# Fitting a helical minibinder to a Rhodococcus DUF222 protein

The target, a DUF222 domain-containing protein from Rhodococcus, offers a largely helical surface where nonpolar side chains such as F95, V98, L114, I115 and F118 lie alongside the charged R101, D106 and E110. A binder must cover the greasy part while accommodating those charges.

Target sequence: MSVLLSDVVSGSAVGLRGRLWRLSAAELREAAVEASAEILRLEAVRVAVVDELSLRPDDQVIASRGVGAWLASNTMLQVRDGKKIAALGAALRPFPAVAARFDCGDCSFEHAVLIVAFCESPPKGMPEEALP

Starting binder, with three helices: SFEAAKDRHIEKIRRRLRRGTSERQKRGMREIGAALLEDKGVPEYIREFVRELDEAIEEDDRRR

Folding the sequences together gives this model.
């Protein structure tokens, strides 16, 4: 693995575009896959950090607007995306096995949100118990 | 009602699958479903939801 490939996965993108011509097509395919896996890992870190922040009592900044909106105002995220991140963090709390799969990059953020949201808050009128 | 809400959510999942979902992505969705069932004391509505999720993914496989 070349030093440039290592930079793509774990390094800064500054000046990268001028250096990619040195990579073979196979190396570029590998770099794209590895970068995509790193994005999933960082999304999992962000979800976990945001959820931990939401649980801190007496944080006046978070208490006034919610952690999702705060995240969006301090990043390039739209408010709806910041709120989805916060919502997934909360939704994963009762499902540690699900959190482990998401944290390993085994499922996309979009699919985790789609699947877990239904399970966290049961709809009205749901039977709580099975009858014989 | 719960059944109507569940049906609407499963249909949302079907629509997302139809937009183009790879075998890797479907495997990830199945793994989340399986993980939901690993927790102790799993409510029946989650078990039913996971069955329907798996069915929706299987239907999409047959459509292709």
């Amino acid at each position: 693995m070349s030093v440039l490939l290592s930079d793509v996965v774990s390094g800064s993108a500054v000046g990268l575009r001028g250096r990619l011509w040195r990579l073979s097509a196979a190396e570029l395919r590998e770099a794209a896959v590895e970068a995509s896996a790193e994005i999933l890992r960082l999304e999992a870190v962000r979800v976990a950090v945001v959820d931990e922040l939401s649980l801190r009592p007496d944080d006046q900044v978070i208490a006034s607007r919610g952690v999702g909106a705060w995240l969006a105002s301090n990043t390039m995220l739209q408010v709806r995306d910041g709120k989805k991140i916060a919502a997934l963090g909360a939704a994963l709390r009762p499902f540690p096995a699900v959190a482990a799969r998401f944290d390993c990059g085994d499922c996309s953020f979009e699919h985790a949100v789609l699947i877990v949201a239904f399970c966290e808050s049961p709809p009205k009128g749901m039977p709580e118990e099975a009858l014989p | 009602s719960f059944e109507a809400a569940k049906d609407r959510h499963i249909e949302k999942i079907r629509r997302r699958l139809r937009r183009g979902t790879s075998e890797r992505q479907k495997r990830g969705m199945r793994e989340i479903g399986a993980a939901l069932l690993e927790d102790k004391g799993v409510p029946e509505y989650i078990r039913e939801f996971v069955r329907e999720l798996d069915e929706a993914i299987e239907e999409d496989d047959r459509r292709r």

All structures and outcomes here come from computer models, and none has been checked by experiment. The binder has 64 residues, so every residue numbered higher belongs to the target. Each round mutates the current lead, initially the starting design, and is judged against it.

## Round 1: S1Q, M29L and A35L

S1 has no steady contact with the target. In helix 2, M29 rests against H111 and I115, and A35 against A97 and V98.

Computed binding goes down sharply, and the starting design remains the lead. The model cannot place the variant reliably. Leucine may fit poorly in place of flexible methionine or tiny alanine, but these effects cannot be separated.

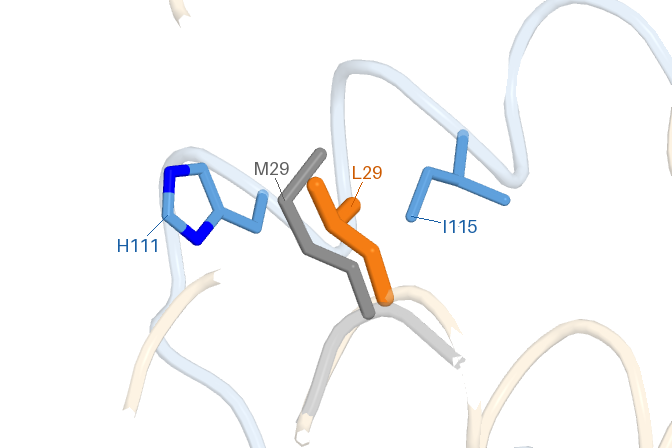
M29L near target H111 and I115, overlaid on the earlier pose, with the old side chain gray, the new one orange and target residues blue. Each close-up shows one of several predicted models, with close polar atoms joined by dashes; a bond that most other predictions lack is treated as absent in the text.

## Round 2: A5L, R19K and I32L

In helix 1, A5 touches P123 and R19 forms a salt bridge with E110. I32 in helix 2 sits against V98, C107 and I115.

Predicted affinity is lower, so the mutations are dropped. L5 adds F118 and L32 adds A112, but K19 makes no steady contact. Lysine keeps the charge without arginine's reach, and the missing salt bridge may contribute. Binder Y45 also loses its hydrogen bond to the C119 backbone.

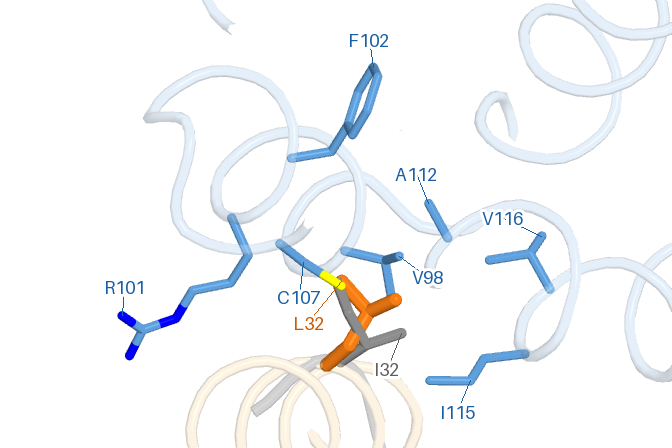
I32L among target V98, C107, A112 and I115.

## Round 3: F2V, Y45I and L53F

F2 lies against F118, P123 and M126. In helix 3, Y45 contacts P122, M126 and the C119 backbone, while L53 meets I115.

This combination is predicted to impair binding and is set aside. V2 only grazes F118, I45 trades the tyrosine's partners for F118, and F53 stays on I115. Removing the two aromatic rings probably leaves the target's P122–M126 stretch less well covered.

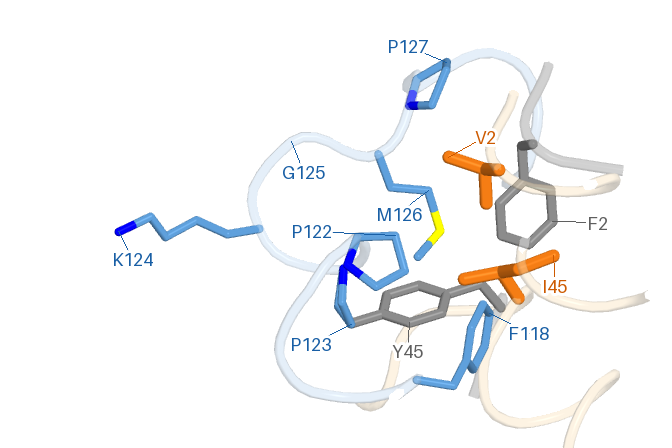
Y45I and F2V beside target F118 and the P122–P127 stretch.

## Round 4: F2Y and I13R

F2, the partner of F118, P123 and M126, gains a hydroxyl. I13, which leans on L114, becomes charged.

The modelled interaction gets much weaker, and the lead is unchanged. No dependable pose emerges. Both mutations bring polar groups to nonpolar contacts, where shedding water could be costly.

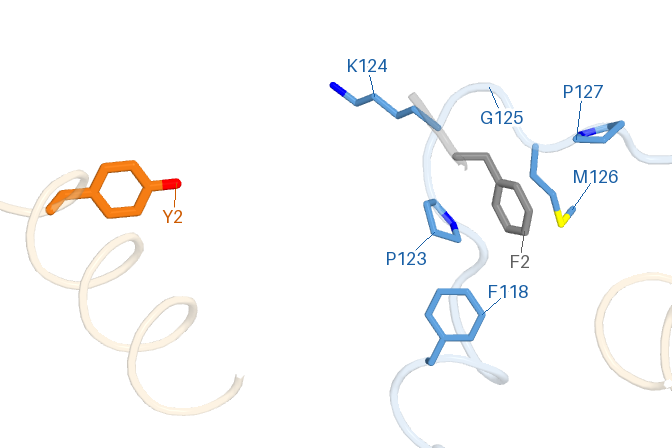
F2Y overlaid on the earlier pose, near target F118, P123 and M126.

## Round 5: E31L, K40P and L53M

E31 in helix 2 sits close to the like-charged D106. Loop residue K40 has no lasting target contact, and L53 touches I115.

Predicted binding is improved, and the variant becomes the current lead with all three mutations. L31 nestles against R101 and D106, M53 retains I115, and P40 stays clear of the target. Binder F2 slips off F118. Replacing charge repulsion with packing is a plausible explanation, although E31L is not tested alone.

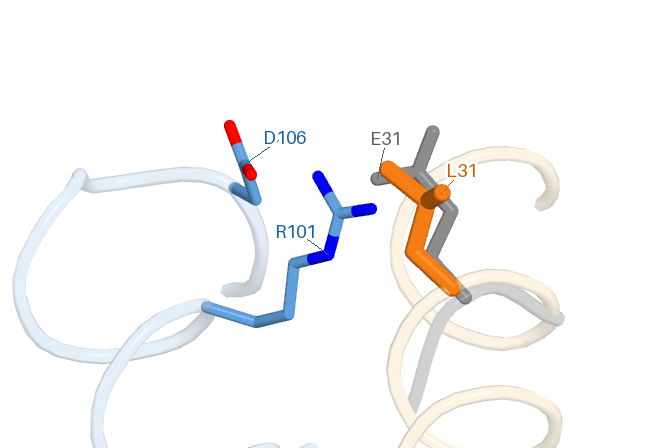
E31L beside target R101 and D106.

## Round 6: A5V and V42L

A5 touches P123, while V42, in the loop before helix 3, makes no steady contact.

Computed binding goes up, and both mutations join the current lead. V5 now meets F118 and M126, and L42 reaches F95. Binder H9 and Y45 give up their hydrogen bonds to the L114 and C119 backbones but gain contacts with A117 and F118, respectively. Modestly larger side chains seem to extend the nonpolar coverage, though either mutation could account for the gain.

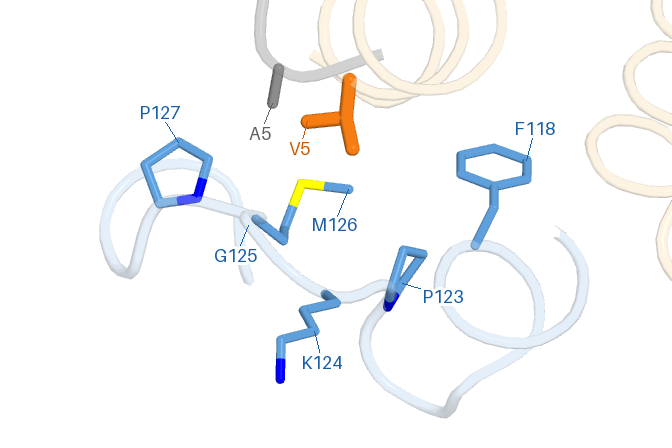
A5V near target F118, P123 and M126.

## Round 7: K6W and R16N

K6 lies along F118. R16 rests on L114 and forms a salt bridge with E110.

Predicted affinity is lower, and the round 6 design stays in front. W6 still meets F118. N16 keeps L114 and hydrogen-bonds to E110 and H111, but these neutral bonds may not replace the charge pair. Binder V5 also loses F118 and M126.

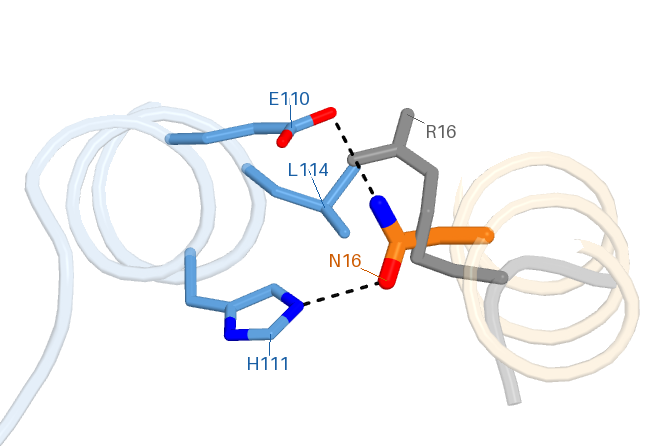
R16N with target E110, H111 and L114.

## Round 8: F2V, M29Q and I32F

In the current lead, F2 covers P123 and M126, M29 meets H111 and I115, and I32 fits against V98, C107 and I115.

Predicted binding is greatly reduced, so none is kept. The variant's position on the target is uncertain. A polar amide beside I115, a bulky ring at position 32 and a shortened side chain at position 2 could each disturb the fit.

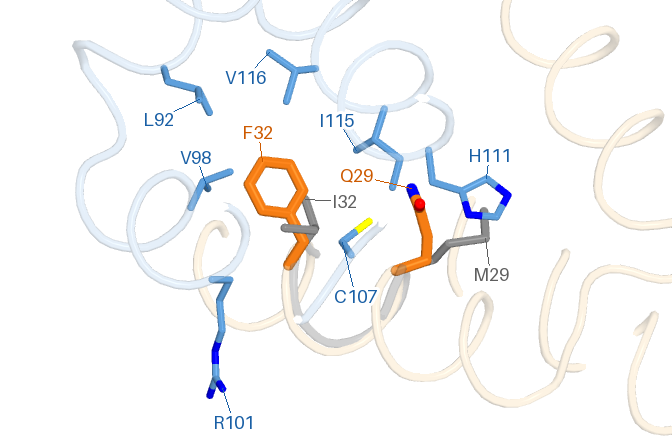
I32F and M29Q overlaid on the earlier pose, among target V98, C107, H111 and I115.

## Round 9: K6Q and D39P

K6 contacts F118, and loop residue D39 just brushes P94 and F95.

Computed binding falls steeply, and the pair is discarded. There is no trustworthy pose, and the modest original contacts do not explain so large a change. Proline might distort the turn after helix 2, but K6Q may also contribute.

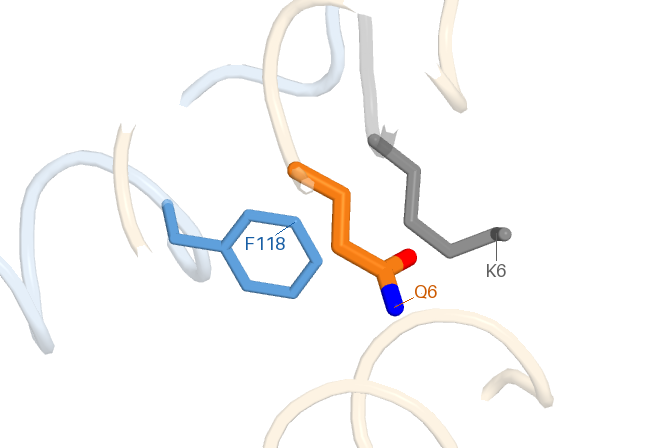
K6Q beside target F118.

## Round 10: V5E and K6L

V5 sits against F118 and M126, with its neighbour K6 also on F118.

The modelled interaction gets weaker, leaving the current lead in place. L6 preserves the F118 contact, whereas E5 leaves both of valine's partners and touches P123. A carboxylate is probably a poor match for this nonpolar patch.

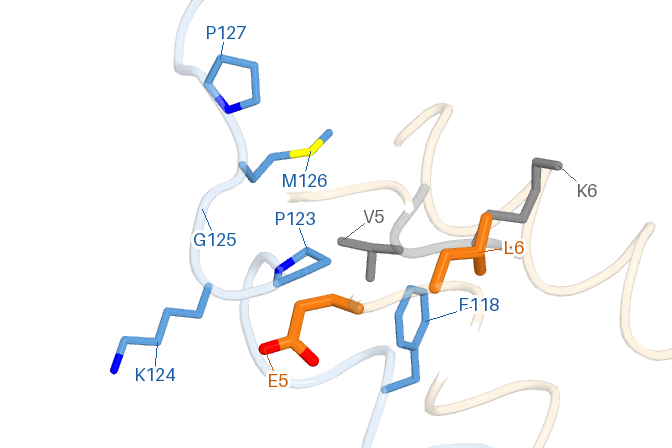
V5E and K6L near target F118, P123 and M126.

## Round 11: K12R and A35V

K12 makes only glancing contact with L114. A35 faces A97 and V98.

These mutations are predicted to impair binding and are not retained. Both new residues keep the same partners, but binder I13 loses L114 and binder E38 loses A97. Valine's extra bulk may hold helix 2 away from the target, though K12R could share responsibility.

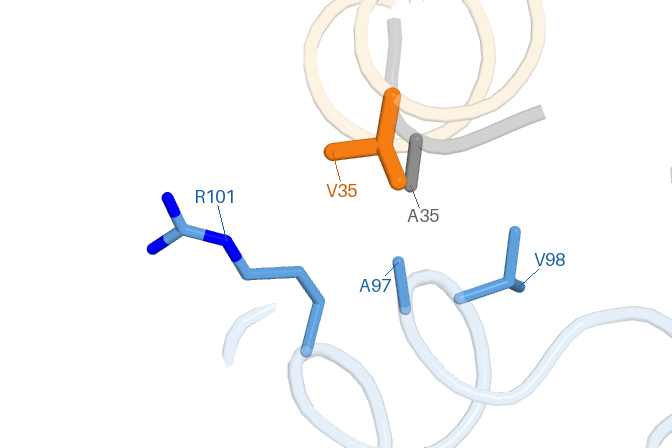
A35V beside target A97, V98 and R101.

## Round 12: L36I and L42K

L36 in helix 2 contacts F95, V98 and C119. L42 also rests on F95.

Predicted affinity is much lower, and the lead keeps both leucines. I36 holds V98 and C119 but loses F95, while K42 still touches that ring. The likely cost is poorer nonpolar cover for F95, through altered branching at one position and added charge at the other.

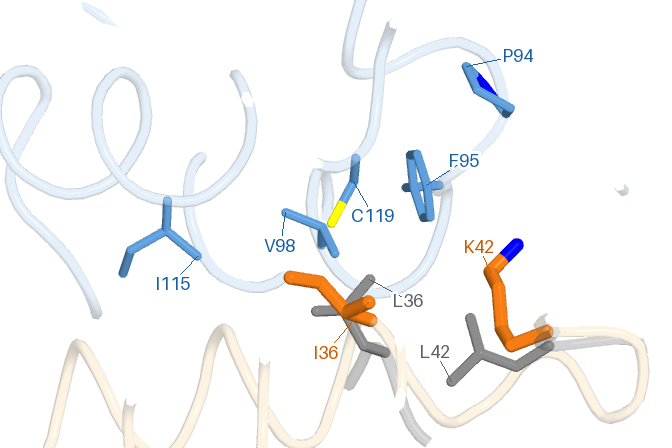
L36I and L42K around target F95, V98 and C119.

## Round 13: R16F and L31I

R16 pairs with E110 and leans on L114. L31 lies against R101 and D106.

Computed binding drops heavily, so the lead stands. F16 and I31 touch the same residues as their predecessors, but the salt bridge disappears. As in round 7, this suggests that position 16 benefits from positive charge, although isoleucine may also suit helix 2 less well.

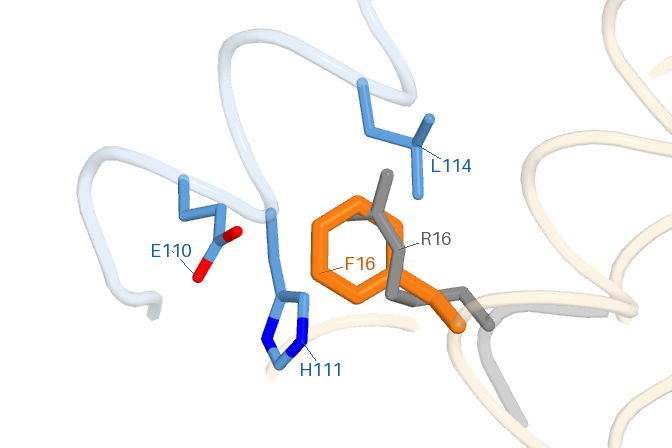
R16F with target E110, H111 and L114.

## Round 14: L31F, A35E and M53E

L31 meets R101 and D106, A35 meets A97 and V98, and M53 meets I115.

The modelled interaction becomes far weaker, and all three are rejected. The model settles on no convincing arrangement. Two carboxylates aimed at nonpolar surface are a likely burden, and the ring at position 31 may add crowding.

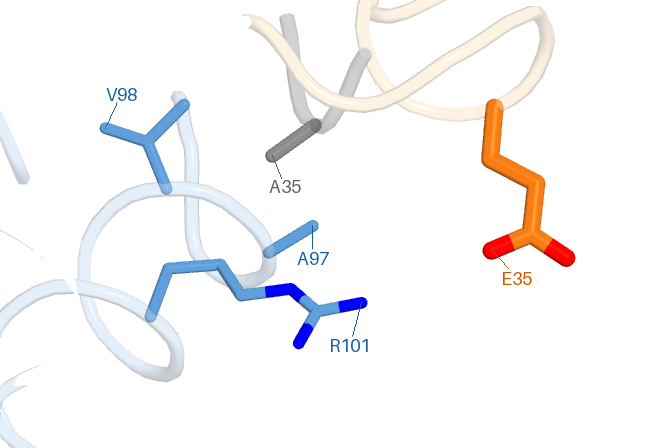
A35E overlaid on the earlier pose, near target A97, V98 and R101.

## Round 15: K6A, L36I and F49I

K6 touches F118, and L36 contacts F95, V98 and C119. F49 in helix 3 spans I115 and F118.

Predicted binding is reduced, and the lead is retained. A6 has no steady partner, I49 keeps only F118, and I36 again loses F95, this time gaining I115. Binder V5 and Y45 leave F118, and L42 leaves F95. New contacts elsewhere apparently fail to offset the looser packing around these target rings.

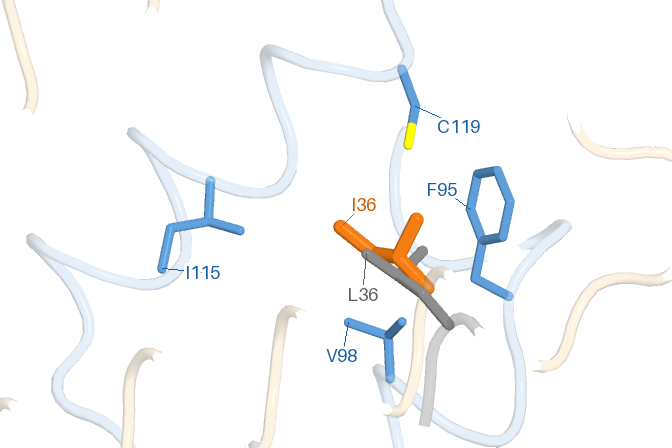
L36I among target F95, V98, I115 and C119.

## Round 16: M29I and Y45D

M29 lies against H111 and I115, and Y45 against F118.

Predicted affinity falls a long way, and neither mutation is adopted. The binding pose is unresolved. Aspartate replaces an aromatic contact with a charge, and isoleucine may be unable to follow methionine's flexible path.

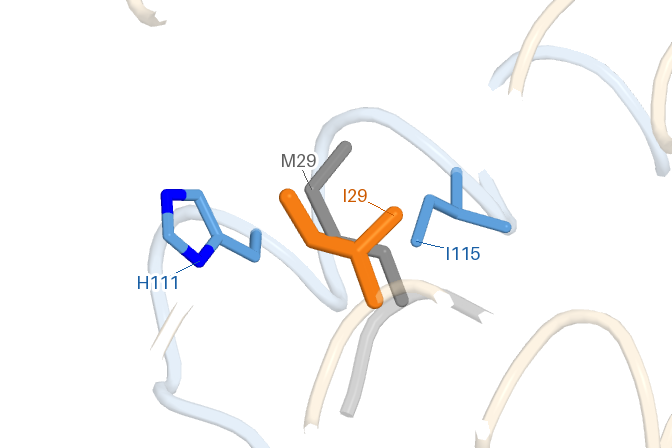
M29I overlaid on the earlier pose, beside target H111 and I115.

## Round 17: K6M, I13Y and L42R

K6, I13 and L42 contact F118, L114 and F95, respectively.

This set is predicted to impair binding severely and is left behind. No reliable complex is obtained. Tyrosine may crowd L114, and arginine, like lysine earlier, brings charge to F95, but no single cause is established.

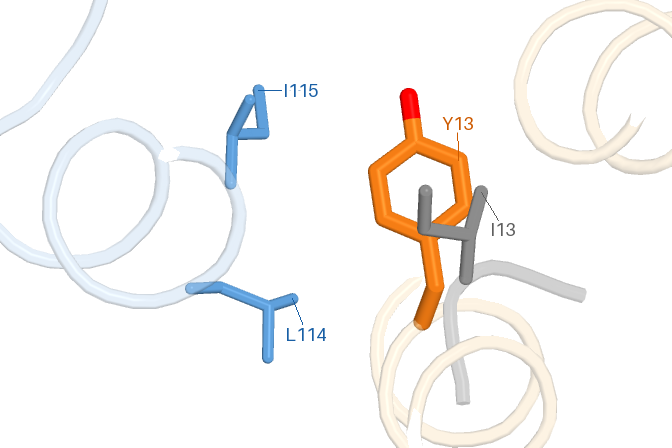
I13Y overlaid on the earlier pose, near target L114 and I115.

## What the target asks of a binder

The best design overall comes from round 6 and carries A5V, E31L, K40P, V42L and L53M. Its predicted binding is far stronger than that of the starting design, and its interface is modelled with confidence.

Final binder: SFEAVKDRHIEKIRRRLRRGTSERQKRGMRLIGAALLEDPGLPEYIREFVREMDEAIEEDDRRR

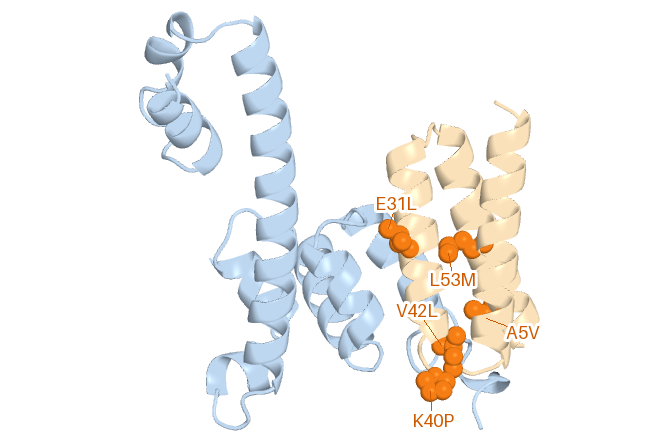
The final complex, with the target pale blue, the binder pale orange and side chains that differ from the start shown as orange spheres.

Because mutations are always tested in groups, preferences at single positions remain inferences. The predictions favor a closely fitted nonpolar centre, with binder M29, I32, F49 and M53 around target I115, I13 on L114, and L36 and L42 on F95. A small residue at position 35 appears to suit A97 and V98.

Around target F118 and the following loop, the models favor aromatic F2 and Y45, compact V5 and the long side chain of K6. Binder R8 and H9 add hydrogen bonds to the G125 and K124 backbones. At the charged edge, the preferred arrangement has arginines at positions 16 and 19 for E110, and leucine in place of an acid at position 31, beside D106.

The predictions argue against placing new charges on the nonpolar patches, enlarging position 35, shrinking the aromatic contacts or giving up the E110 salt bridges. Even conservative swaps deserve caution: every variant that replaces M29 lacks a dependable pose, and both with isoleucine at position 36 lose that residue's contact with F95.